# Designing a nanobody against a DUF971 domain-containing protein

The target is a DUF971 domain-containing protein from an Ignavibacteria bacterium.

Target sequence: MAPIQIKIKEKKYLYIKWQDSTESSVRLTSLRRICPCAMCSEERLKQGKDYIPIYNDDQVAVLNVKMVGYYGINVHWKDGHKLGIYEYDLLRRIAEQQR

Starting nanobody, numbered sequentially along the chain: QVQLVESGGGLVQAGGSLKVSCAASGRTFSNYGMAWFRQAPGKEREFVSGIISKDFIDYADSVKGRFTISRDNTKNTVSLQMDSLKPEDTAVYYCAANGEGSLVLDDEENFAYWGQGTQVTVSS

This is the structural model for those sequences.
């Protein structure tokens, strides 16, 4: 299920409209916290379940969003972090958990 | 090099229709996002519509339902069909291409290539 529209809304949300016309809205802070890259994954394992990160503005500001194959997107953050490839299923799960 | 050339602008009565087109020369943009922005006198340039493919299209709320963007990769063109035109649609319309494959089409900072603009004037 591929995206047909992607926007950054209110500098707070990654908005995605999907092929089936459903919509997902993911808080940028959640998107950064759950970044699936190896560095972020290892850091989460070290921090424990109760850790709440505090981000500066550039860490949660999106510079760019690019397509990866037919299964995900790559998010480039203004702080220079760009290693996270978010599969479409992950994005939908993150959005559902925020409800 | 890549050049974007707009055409089709002009004067039209309110309620009328107009089609603007943008031709890219130099190379094919089949995988690039292309968009229309517009700027009225004394206002900031604003997003109108963008397209990556027939299945990835965006419209500003102010034009949704009245404007239709389309793309012809064999002719390397993007077009904007503007129906039910209003005086507030009066502006210079700019074609833009993002060059780096960004999926966020409504942010002008993601666009590396710009045309010179074409004037659209809607009389009341």

Nothing here has been assayed: all structures and effects on binding are a model's predictions.

## CDR2 and CDR3 beside the target's N-terminal strand

Q: Are I57Y in CDR2 and L103Y in CDR3, made together, favourable or unfavourable for predicted binding?

A: Neither; the pair looks neutral, and the starting design remains the running best. Binder I57 makes a backbone hydrogen bond to target Q5, whereas Y57 only grazes I4 and Q5, and binder D58 stops packing on Q5. Binder L103 rests against target I6, V65, K66 and M67. Tyrosine keeps V65, M67 and a backbone-to-backbone hydrogen bond with V65, which may be enough to anchor the loop.

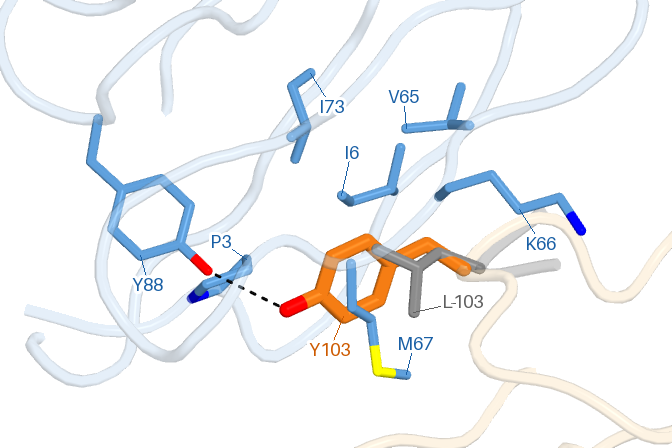
L103Y near target I6, V65, K66 and M67, with the old side chain in gray, the new one in orange and target residues in blue. Here and below, any dashes link polar atoms that lie close in one sampled model; some don't hold up in repeat predictions, and the text doesn't count them.

Q: With F56L in CDR2, is predicted binding increased, decreased or unchanged?

A: Sharply decreased, so F56 stays. The binder's phenylalanine lies across target P3, I4, Q5 and I6, and with leucine the model cannot place the nanobody reliably. Both side chains are hydrophobic, so the broad, flat ring is probably what this stretch needs.

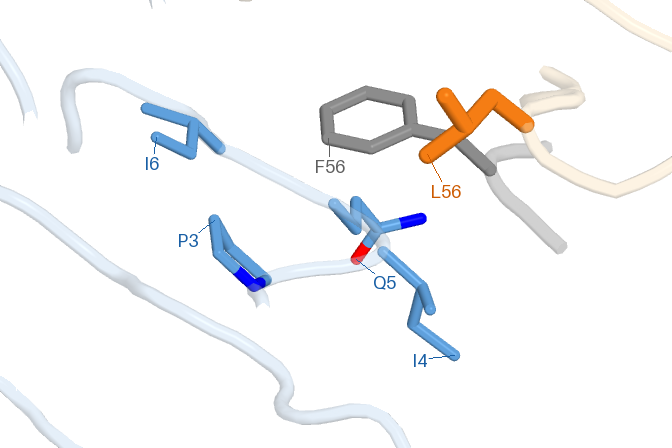
F56L beside target P3, I4, Q5 and I6.

Q: How does L105H in CDR3 rank against the running best in predicted binding?

A: Far below it, and the candidate is set aside. Binder L105 only brushes target I6, yet histidine leaves no trustworthy model of the complex. So faint a contact does not explain the loss. Perhaps leucine supports the loop's shape in a way a polar ring cannot.

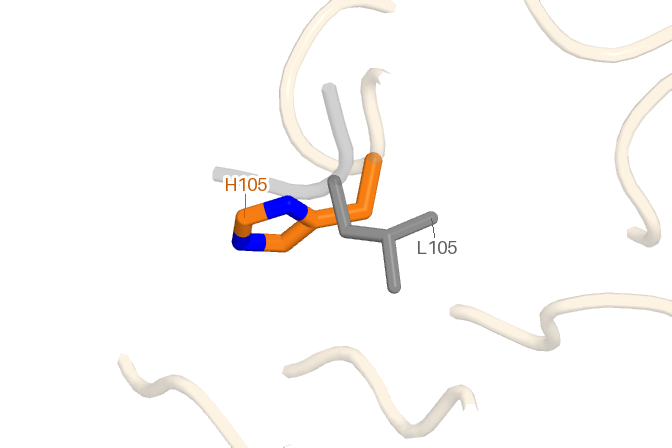
L105H, with no target residue close enough to be drawn.

Q: With D55Y in CDR2, is the modelled complex more or less stable?

A: About equally stable, and D55 is kept. Aspartate and tyrosine at this binder position both make only glancing contact with target I4. The ring finds nothing new to cover, and the negative charge seems dispensable.

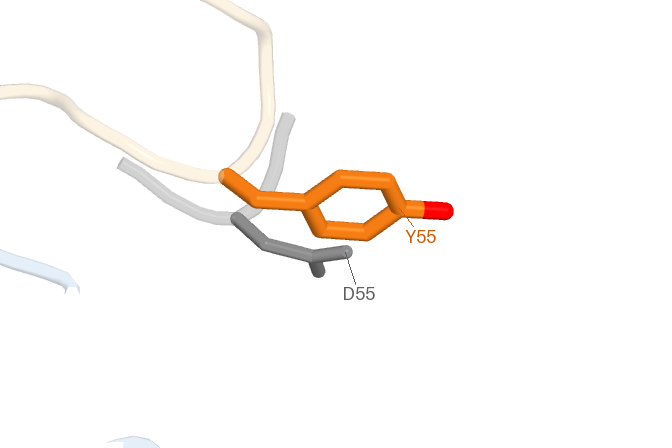
D55Y, with no target residue near enough to appear.

Q: Does predicted binding drop when D55E in CDR2 is combined with L105F in CDR3?

A: Yes, steeply, and neither mutation is kept. Binder D55 and L105 lie at the margins of target I4 and I6, respectively, and the double mutant has no dependable placement on the target. The earlier single mutations cast suspicion on L105F, but this candidate cannot separate the two.

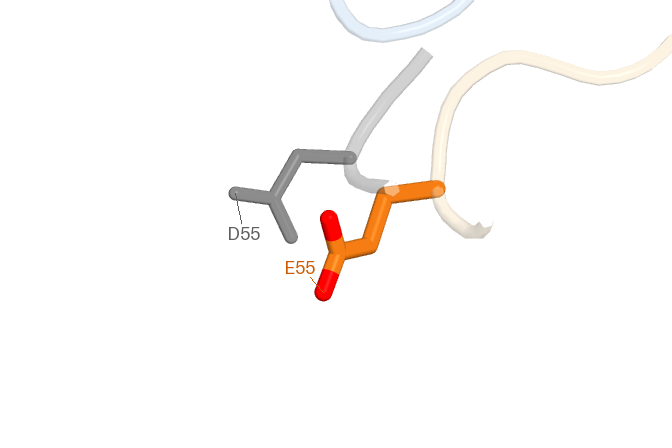
D55E, with no target residue within drawing range.

## The surface around target K7 and N64

Q: Is V104L in CDR3 predicted to be better, worse or a tie?

A: Better, and it becomes the running best. Binder V104 packs only against target V65. Leucine reaches I6, K7, I8 and N64 as well, bridging two target strands. Its extra carbon probably fills space that valine leaves open, burying more hydrophobic surface.

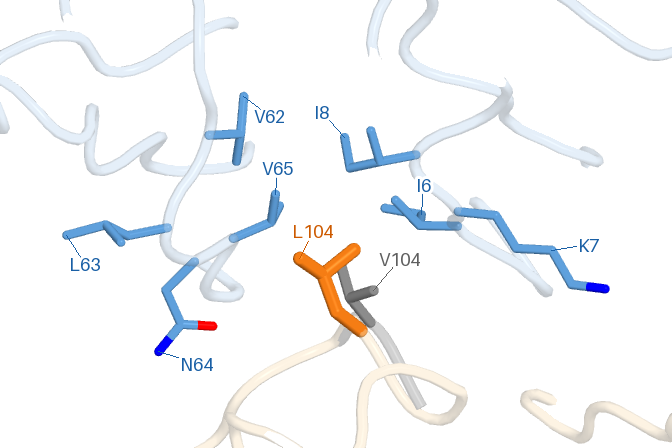
V104L among target I6, K7, I8, N64 and V65.

Q: Is L104W, at the same position, favourable or unfavourable in the model?

A: Strongly unfavourable, so L104 stays. Where the binder's leucine nestles between target I6–I8 and N64–V65, tryptophan yields no reliable complex. Its rigid double ring is probably too large for the space.

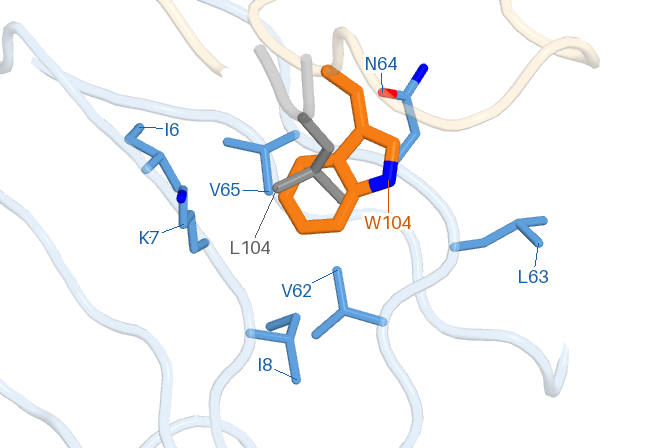
L104W beside target I6 to I8 and V62 to V65.

Q: Does D58E in CDR2 increase predicted binding, decrease it or leave it unchanged?

A: It decreases it, and D58 is retained. The binder's aspartate packs against and hydrogen-bonds to target Q5 while forming a salt bridge with K7. Glutamate keeps the bridge and packs on both residues, but loses the hydrogen bond. The charge is the same, so the longer, more flexible side chain may simply fit less well.

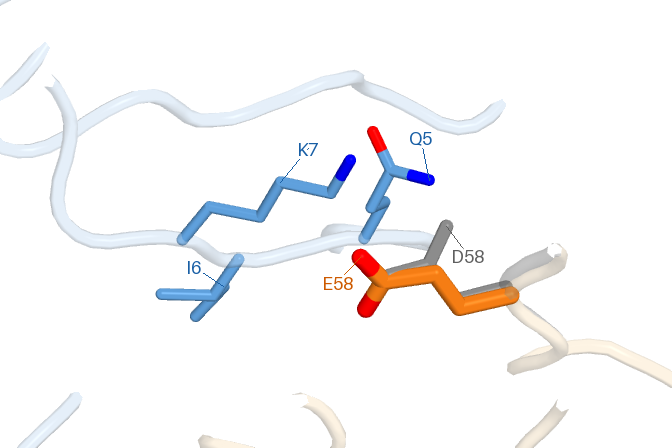
D58E beside target Q5, I6 and K7.

Q: Where does a candidate with S102T and D106N, both in CDR3, rank in predicted binding?

A: Far below the running best, and both mutations are discarded. Binder T102 hydrogen-bonds to target N64 just as serine does, and N106, like aspartate, only skims K7. These contacts do not account for the fall. Threonine's branch might strain the loop, or the loss of negative charge near K7 might matter, but neither mutation is tried alone.

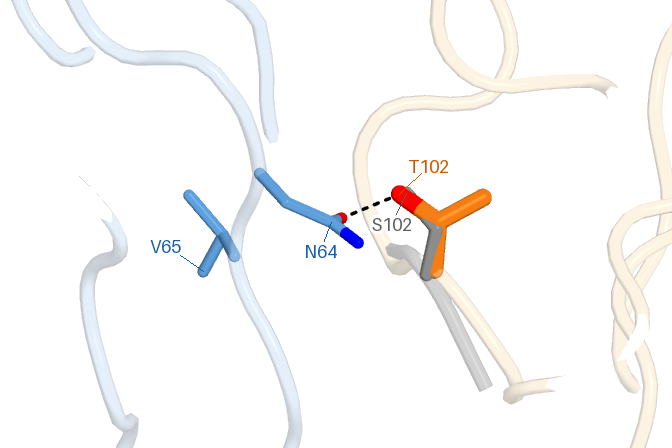
S102T next to target N64 and V65.

## The hydrophobic contacts and their CDR2 rim

Q: Would L103F in CDR3 make the modelled complex more or less stable?

A: About equally stable, so L103 remains. The binder's phenylalanine preserves leucine's contacts, including the backbone bond with target V65, and extends to P3 and I73. Binder I52 now packs on target M67, G101 makes a backbone-to-backbone hydrogen bond with M67, and N110 hydrogen-bonds to target N64. Binder L104, however, loses target K7. There seems to be room for a ring, but the wider contact brings no clear predicted gain.

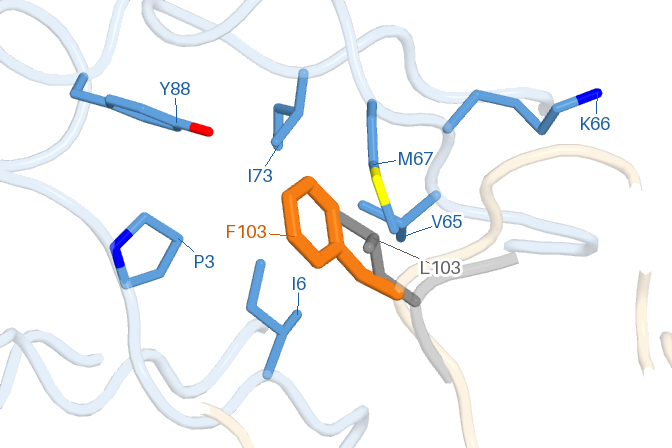
L103F among target P3, I6, V65, K66, M67 and I73.

Q: Does predicted binding drop with L104F in CDR3?

A: Yes, it drops a long way, and leucine is kept. Binder F104 touches everything leucine does, plus target V62. Binder E100 also gains a backbone hydrogen bond to target K66, and binder D106 a salt bridge with target K7. The contacts alone would suggest an improvement. Taken with the tryptophan result, the outcome suggests that this site accommodates aromatic bulk poorly.

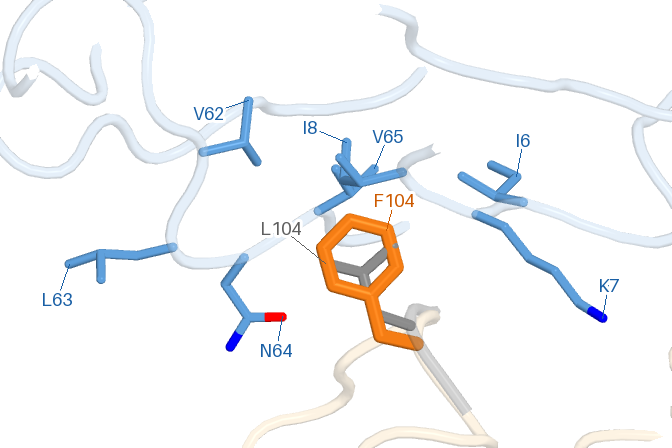
L104F among target I6, K7, I8, V62, N64 and V65.

Q: Does the model make L103R in CDR3 better, worse or a tie?

A: Worse, and it is not carried forward. Binder R103 holds the backbone bond with target V65 and still packs on I6 and M67, but loses leucine's packing on V65 and K66. A positive charge probably suits this largely hydrophobic patch, with K66 nearby, less well than the uncharged side chains do.

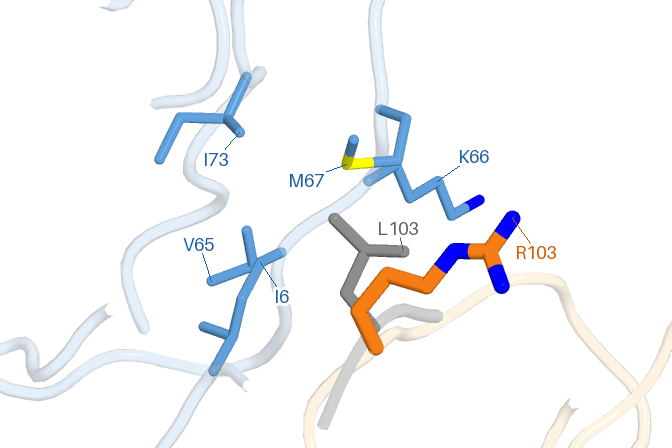
L103R near target I6, V65, K66, M67 and I73.

Q: With L104 now in the binder, is F56L favourable or unfavourable for predicted binding?

A: Very unfavourable, so F56 stays again. This time the model places the nanobody, and binder L56 packs only on target I4, giving up P3, Q5 and I6. That supports the inference that the ring's breadth matters.

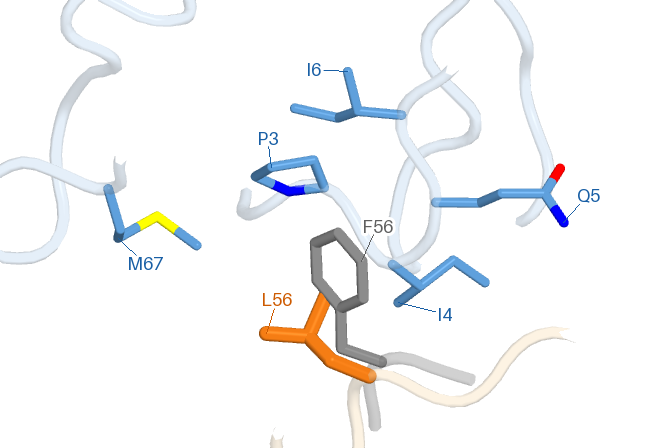
F56L near target P3, I4, Q5, I6 and M67.

Q: With D55L in CDR2, is predicted binding increased, decreased or unchanged?

A: Essentially unchanged, and the running best keeps D55. The binder's leucine grazes target I4, as aspartate does, and also Q19. Like tyrosine before it, it appears too peripheral to bury useful surface.

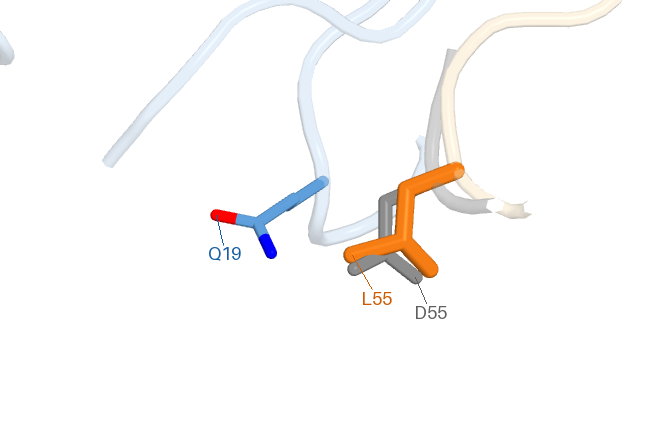
D55L near target Q19.

## CDR3 along target L63 to K66

Q: How does N110Q rank against the running best in predicted binding?

A: Above it, and the mutation is carried forward. Both amides at this binder position hydrogen-bond to the backbone of target L63. Binder E100 gains a backbone hydrogen bond to target K66, while binder D58 and S102 lose their hydrogen bonds to target Q5 and N64, so neither bond looks indispensable. The contacts offer no clear reason for the gain, though glutamine's reach may let the loop settle more comfortably.

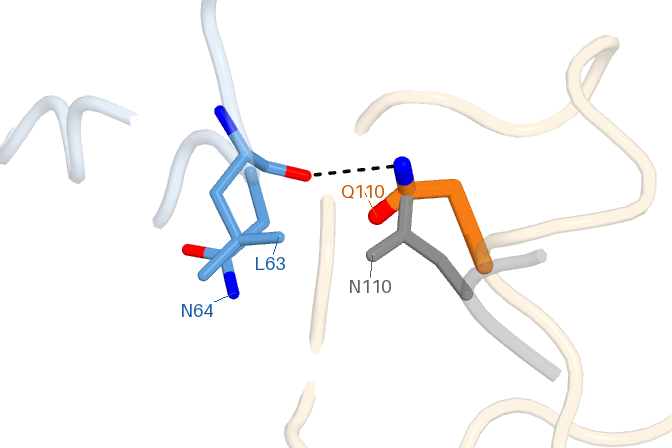
N110Q beside target L63 and N64.

Q: If N98Q and G101S go into the binder together, is the modelled complex more or less stable?

A: More stable, and both are kept. Binder position 98 has no lasting target contact with either side chain. Binder G101 only brushes target V65 and K66, whereas S101 makes a backbone hydrogen bond to N64. Binder D58 and S102 regain their hydrogen bonds to target Q5 and N64, and binder E100 trades its backbone bond to target K66 for packing. Replacing glycine may steady the loop, but neither mutation can be credited separately.

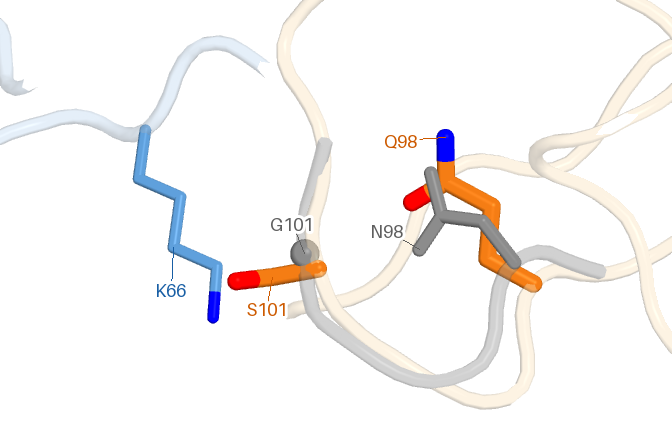
G101S and N98Q, shown with target K66.

## The whole interface

The best design overall carries N98Q, G101S, V104L and N110Q. It ranks far above the start in predicted binding, and its interface is modelled with confidence.

Final sequence: QVQLVESGGGLVQAGGSLKVSCAASGRTFSNYGMAWFRQAPGKEREFVSGIISKDFIDYADSVKGRFTISRDNTKNTVSLQMDSLKPEDTAVYYCAAQGESSLLLDDEEQFAYWGQGTQVTVSS

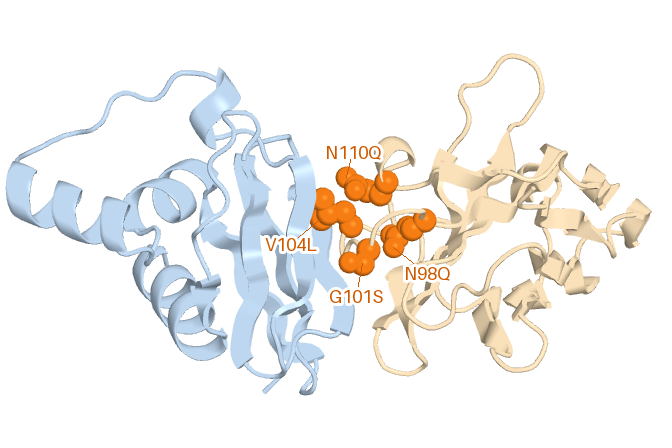
The whole final complex, with the target in pale blue, the binder in pale orange and side chains that differ from the start as orange spheres.

The predictions favour a binder that covers two stretches of the target, P3–I8 and L63–M67, with well-fitted hydrophobic side chains. Binder position 56 wants phenylalanine's ring across target P3–I6. Position 103 wants an uncharged side chain, leucine or phenylalanine, against target V65 and M67, with its backbone bonded to V65. Position 104 wants leucine, which reaches further than valine without aromatic bulk.

Around this core, the predictions favour polar partners: binder D58 for target Q5 and K7, and binder Q110 for the backbone of target L63. In the best design, binder S101 and S102 also bond to target N64, binder E100 forms a salt bridge with target K66, and binder D106 packs on target K7. Binder position 55 tolerates tyrosine or leucine without benefit, while L105 is best left alone despite its faint contact.

The predictions argue against leucine at binder position 56, glutamate at 58, arginine at 103, phenylalanine or tryptophan at 104 and histidine at 105, as well as the pairs D55E with L105F and S102T with D106N. On this target, they reward a side chain's fit more reliably than added contacts.